Biochemist: The target is an XRE family transcriptional regulator from Labedella.

Target sequence: MGHLEQSWSEAVAATIRAELARRRIRAGTLASVLGLGRTATYDRVNGVVPFDTSELLLVAEHLGMSVEDLVRDAGGRAR

Starting minibinder: QEEEELRTWAEAERMSVIELFGRAVLAIRAGDPRARVYIDAFREFHPGDPRFYRRLQRLYRRVAAR

This is the structural model for those sequences.
Amino acid sequence: MGHLEQSWSEAVAATIRAELARRRIRAGTLASVLGLGRTATYDRVNGVVPFDTSELLLVAEHLGMSVEDLVRDAGGRAR
Amino acid sequence: QEEEELRTWAEAERMSVIELFGRAVLAIRAGDPRARVYIDAFREFHPGDPRFYRRLQRLYRRVAAR
């Protein structure tokens, strides 16, 4: 049952990576969406640093998903 | 049950904002009675994230209307 934030954070990142891959979007293109540098962007996409709530809303909007659907999909991975 | 609600509230207090949001979403969609506790806890523990709270409320109303 460990610390749930890291588990959910990793599952959220994995869900975003899967969506990017399905759509053939390079993770680096999220830098402009998030207003971050390349390293900071990859840290979030790779699950090293959790997305904050504002960043998650921006990514969800970019992917054409609601944030609630994104975390629902992540919940399937975190279970 | 009141005991389950108190336990759920205590657990929610320890969750990150993203975990609590995710568990609230799952509970709402499942019709889980804990959903109300998670929604109330989100407002209490994460007042700086009103857009997430409003999404929980909207989702809750939509599911309840079915």

Every structure and binding effect here comes from computation rather than experiment.

Before I order the first candidate, does the binder replacement F52H hurt binding?

Structural biologist: Yes, predicted binding suffers badly. F52, in the binder's fourth helix, rests against target T53, L56, L57 and V67. Histidine leaves the binder without a reliable placement, probably because its smaller, polar ring suits this greasy patch poorly.

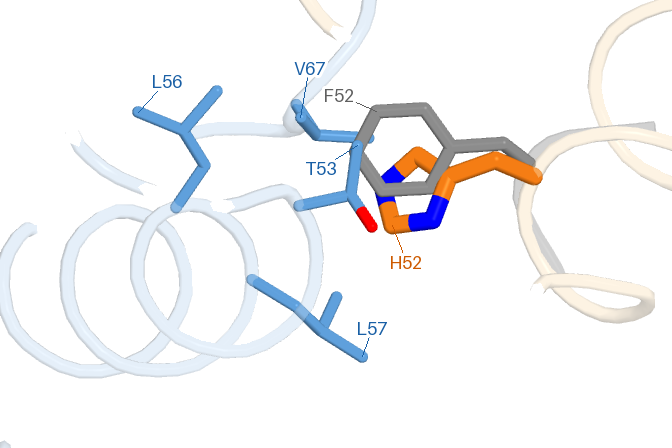
Binder F52H, with the old side chain gray, the new one orange, and target T53, L56, L57 and V67 blue. Throughout, dashed lines are the polar contacts of just the one model drawn; some don't hold up in repeat predictions, and the text doesn't count them.

Biochemist: How does G22W compare with the running best?

Structural biologist: It probably underperforms by a wide margin. G22, in the binder's second helix, only grazes target W8 and V71. With tryptophan, no convincing complex emerges, suggesting there is too little room for an indole.

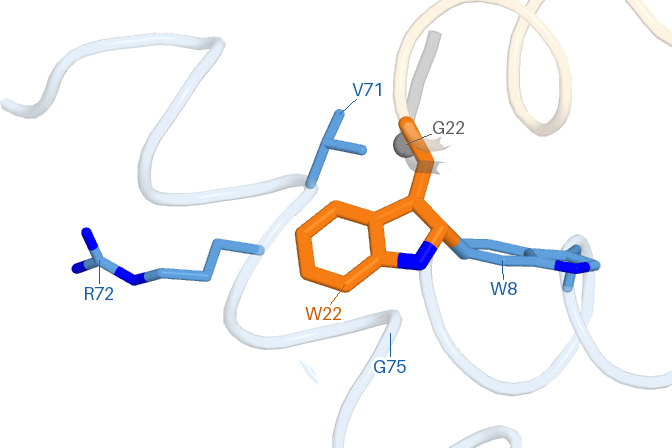
Binder G22W with target W8, V71, R72 and G75.

Biochemist: Does F21Y weaken or strengthen the association?

Structural biologist: It weakens it sharply in the prediction. F21, in the second helix, lies against target V67, E68 and V71. The tyrosine candidate's position is uncertain; its added hydroxyl may be costly to bury beside the valines.

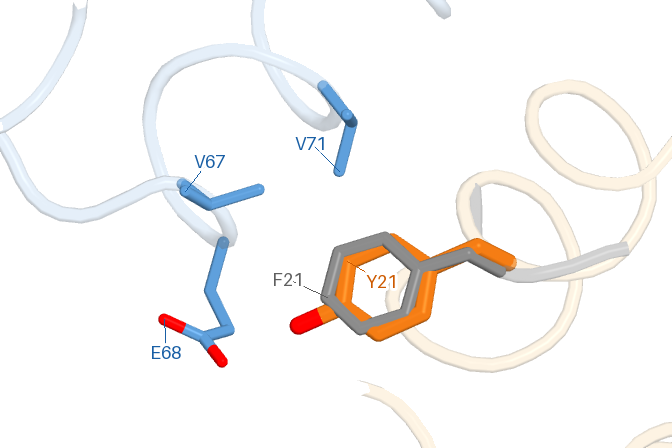
Binder F21Y with target V67, E68 and V71.

Biochemist: Tell me whether L26P leaves binding better or worse.

Structural biologist: Worse, as modelled. L26, in the second helix, contacts target W8 and R72. Proline only brushes R72, and binder R29 stops packing against that residue. Proline has less reach and may also distort the helix.

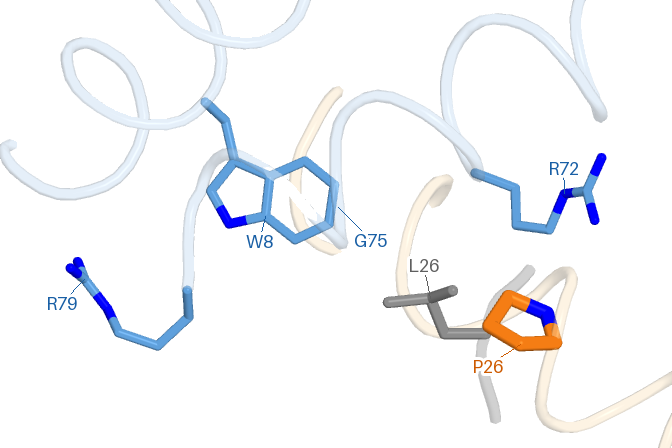
Binder L26P with target W8, R72, G75 and R79.

Biochemist: Does V25Y improve binding?

Structural biologist: No, computed binding is much worse. V25, in the second helix, nestles against target E68 and V71. Tyrosine gives no dependable arrangement, perhaps because its ring overfills a space suited to valine.

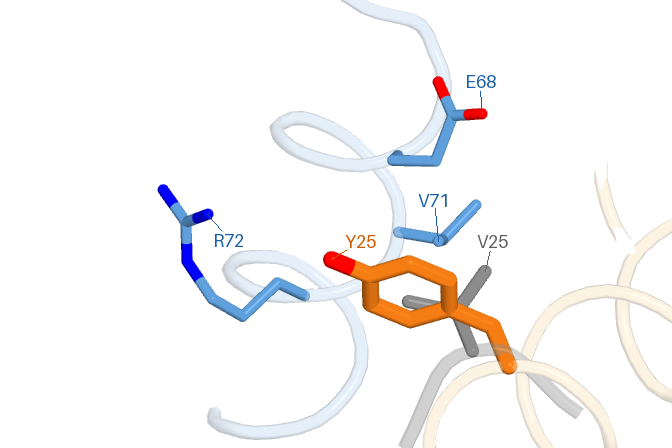
Binder V25Y with target E68, V71 and R72.

Biochemist: Before D49Y goes on the order sheet, does it hurt binding?

Structural biologist: Yes, a large loss is predicted. D49, in a binder loop, touches and hydrogen-bonds to target T53. With tyrosine the docking is uncertain; a bulky ring probably cannot reproduce that short polar link.

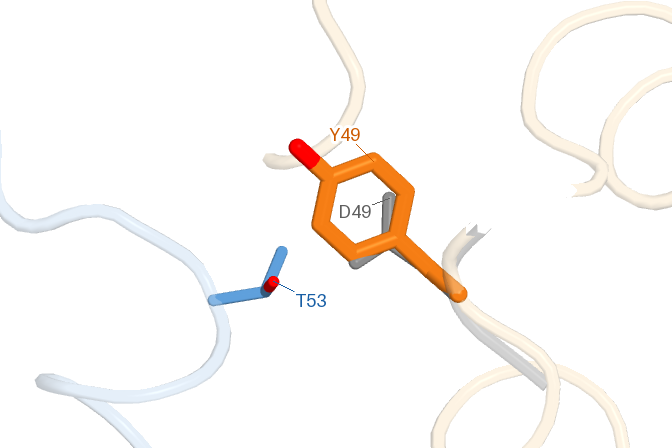
Binder D49Y laid onto the earlier design's pose, with target T53.

Biochemist: Evaluate E19L against the running best.

Structural biologist: It is expected to fall far short. E19, in the second helix, leans on target L4 and W8. Leucine might seem suited to such neighbours, yet it yields no trustworthy complex. The contacts don't explain why.

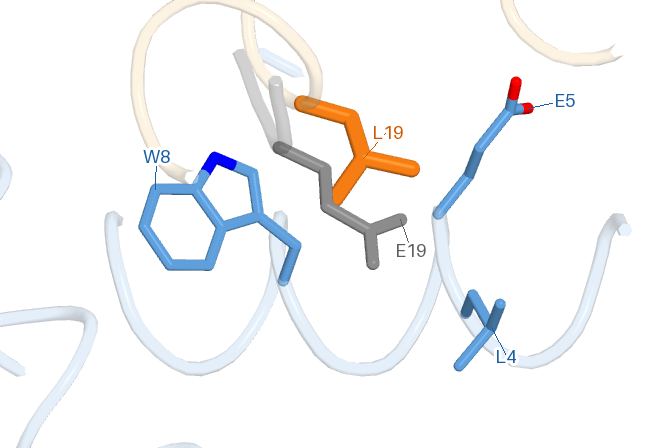
Binder E19L with target L4, E5 and W8.

Biochemist: Does L6R weaken or strengthen the association?

Structural biologist: It strengthens the predicted association and is carried forward in the running best. Neither side chain at this first-helix position steadily touches the target, and binder F52 loses its contact with target L56. These contacts leave the gain unexplained.

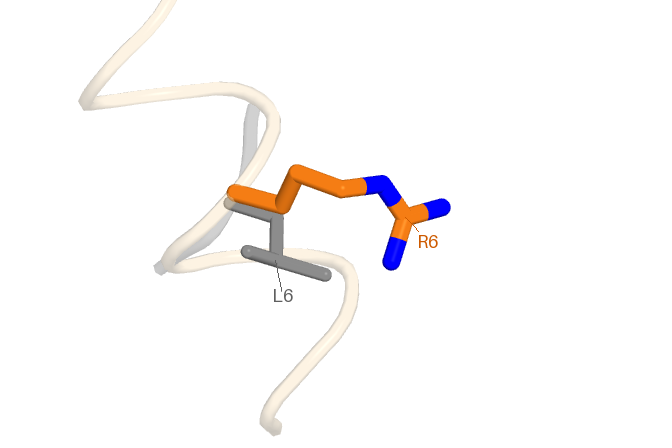
Binder L6R, with no target residue close enough to draw.

Biochemist: Is binding better or worse with L26I added?

Structural biologist: Worse, by the prediction. Isoleucine loses leucine's contact with target W8 and only skims R72. Binder V25 also loses target V71, and binder R29 stops packing against R72. Branching nearer the backbone probably spoils the fit despite the similar hydrophobicity.

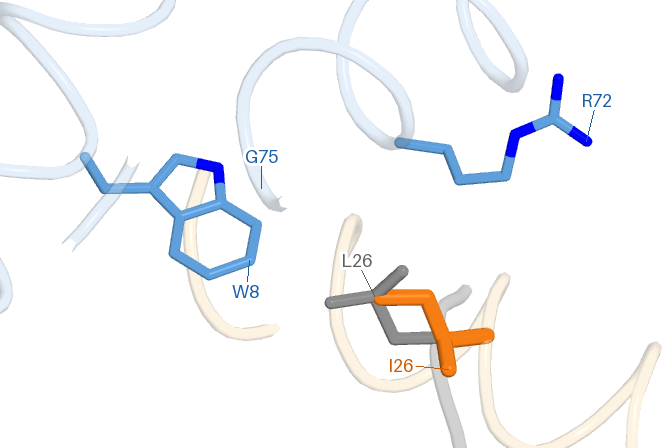
Binder L26I with target W8, R72 and G75.

Biochemist: Does L26V improve binding?

Structural biologist: No, modelled binding worsens. Valine likewise gives up target W8 and scarcely reaches R72, while binder V25 loses target V71. Leucine's shape and reach seem to matter here.

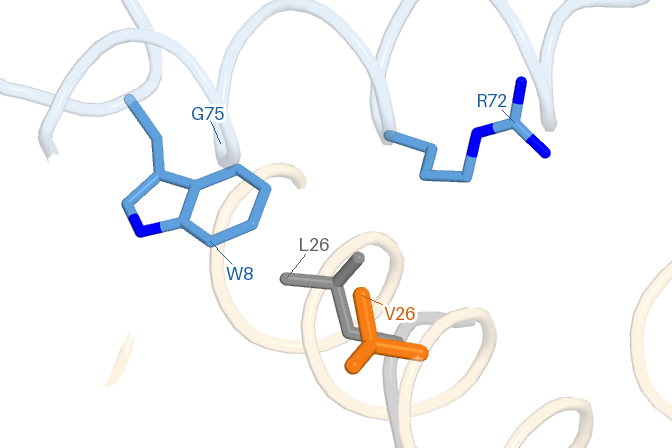
Binder L26V with target W8, R72 and G75.

Biochemist: Before I order R55W, does it hurt binding?

Structural biologist: Yes, predicted binding drops steeply. R55, in the fourth helix, lies against target V67 and E68 and forms a salt bridge with E68. The tryptophan candidate cannot be placed reliably, plausibly because a rigid, neutral ring displaces a flexible, charged partner.

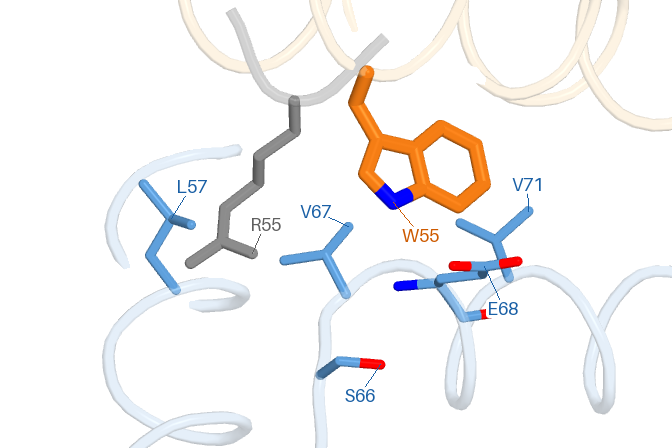
Binder R55W with target L57, S66, V67, E68 and V71.

Biochemist: How does R29L compare with the running best?

Structural biologist: It probably outperforms it, and joins L6R in the running best. R29, in the second helix, forms a salt bridge with target D69 but also sits against the positively charged target R72. Leucine gives up the bridge and keeps the R72 contact. Relief of charge repulsion may outweigh the lost pairing.

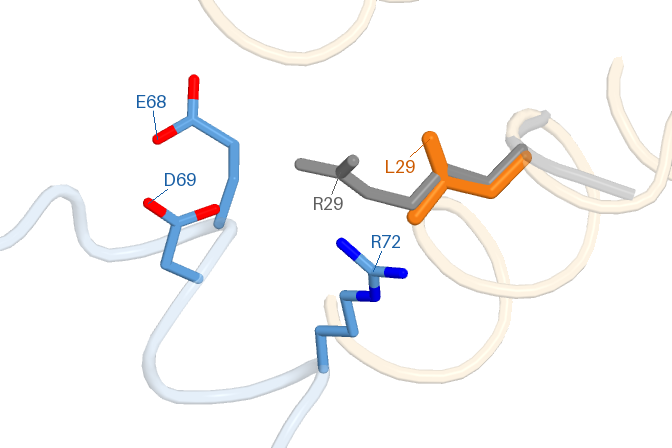
Binder R29L with target E68, D69 and R72.

Biochemist: On that background, does R55W weaken or strengthen the association?

Structural biologist: It again weakens the computed association greatly. Arginine still contacts target V67 and pairs with E68 in the running best, whereas tryptophan leaves the binding mode unresolved. The same loss of charge pairing may be responsible.

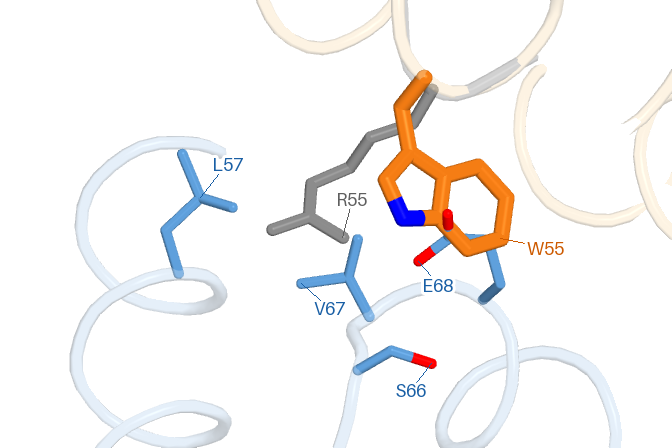
Binder R55W laid onto the earlier design's pose, with target L57, S66, V67 and E68.

Biochemist: Tell me whether L26Q leaves binding better or worse.

Structural biologist: Far worse, as predicted. Glutamine keeps target W8 but loses R72. Binder R23, which touches W8 in the running best, loses that contact, and binder V25 loses target V71. A polar amide seems a poor substitute for leucine's hydrocarbon tip.

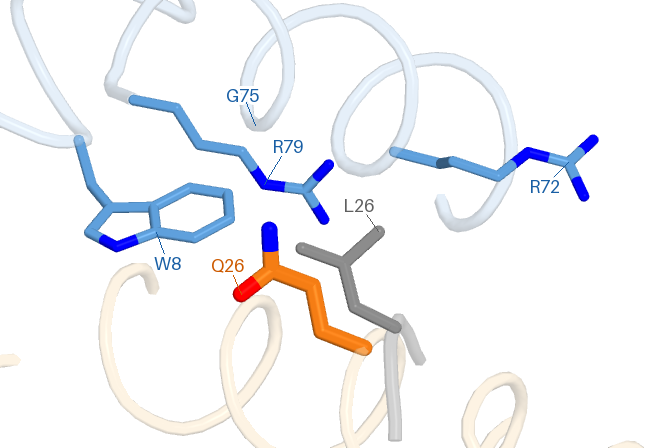
Binder L26Q with target W8, R72, G75 and R79.

Biochemist: Does R51Y improve binding?

Structural biologist: No, it makes predicted binding worse. At this fourth-helix position, both arginine and tyrosine rest on target L57, so the contacts offer no clear reason.

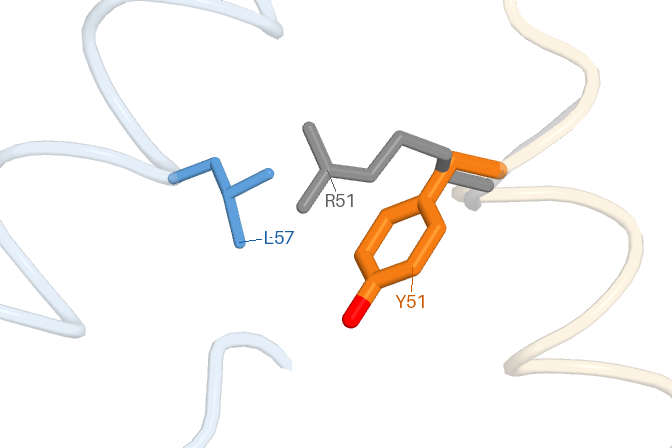
Binder R51Y with target L57.

Biochemist: Before I put F52L on the order sheet, does it hurt binding?

Structural biologist: Yes, binding is expected to suffer. Leucine retains phenylalanine's contacts with target T53, L57 and V67, so no lost partner accounts for it. Taken with histidine, this suggests a large, nonpolar ring covers the patch best.

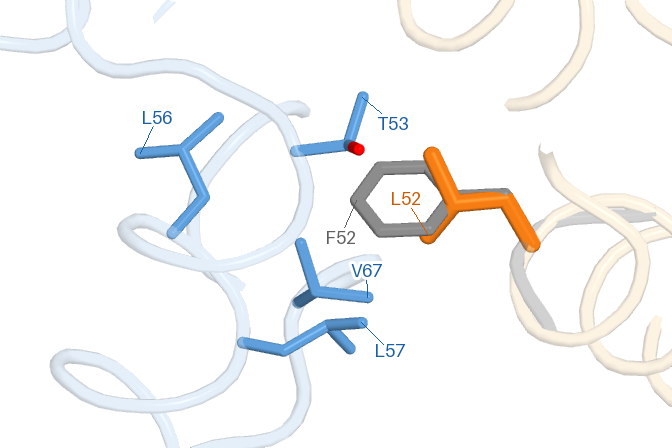
Binder F52L with target T53, L56, L57 and V67.

Biochemist: Evaluate V25F against the running best.

Structural biologist: It is predicted to underperform severely. Phenylalanine keeps target E68 but trades V71 for R72. Binder F21 loses target E68, and binder L26 and L29 both lose R72. As with tyrosine, the ring is probably too bulky, pushing its neighbours off their partners.

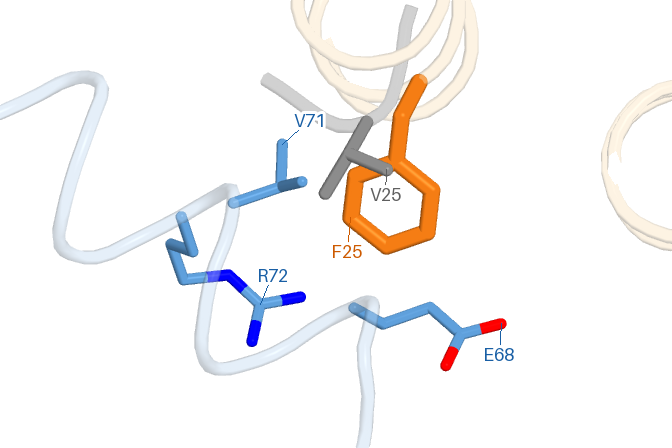
Binder V25F with target E68, V71 and R72.

Biochemist: Which design comes out best overall?

Structural biologist: The one carrying L6R/R29L. It is predicted to bind far better than the starting design, with a confidently modelled interface.

Final sequence: QEEEERRTWAEAERMSVIELFGRAVLAILAGDPRARVYIDAFREFHPGDPRFYRRLQRLYRRVAAR

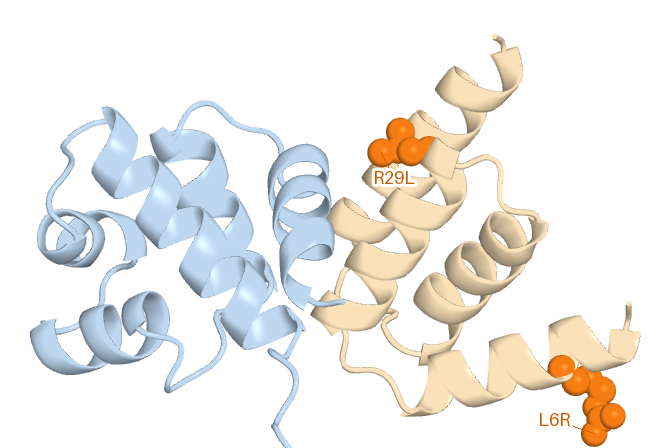
The whole final complex, with the target pale blue, the binder pale orange, and the side chains changed by L6R/R29L as orange spheres.

Biochemist: What does this target want from a binder?

Structural biologist: The predictions favor closely fitted nonpolar side chains on the binder's second and fourth helices. That means phenylalanine at 21 against target V67, E68 and V71, and at 52 against target T53, L57 and V67. It also means compact valine at 25, leucine at 26 spanning target W8 and R72, and leucine over arginine at 29 beside R72. Binder V17, I18 and R23 make contacts too, but no candidate tests them.

Around that core, they favor binder D49 hydrogen-bonding to target T53 and binder R55 pairing with target E68. Binder R6, E19 and R51 are also preferred, for less clear reasons.

They disfavor bulky rings at binder positions 22, 25, 49 and 55, added polarity at 21, 26 and 52, and proline or branching near the backbone at 26. Being hydrophobic does not appear to be enough: the side chain also needs the shape to reach its partners without crowding its neighbours.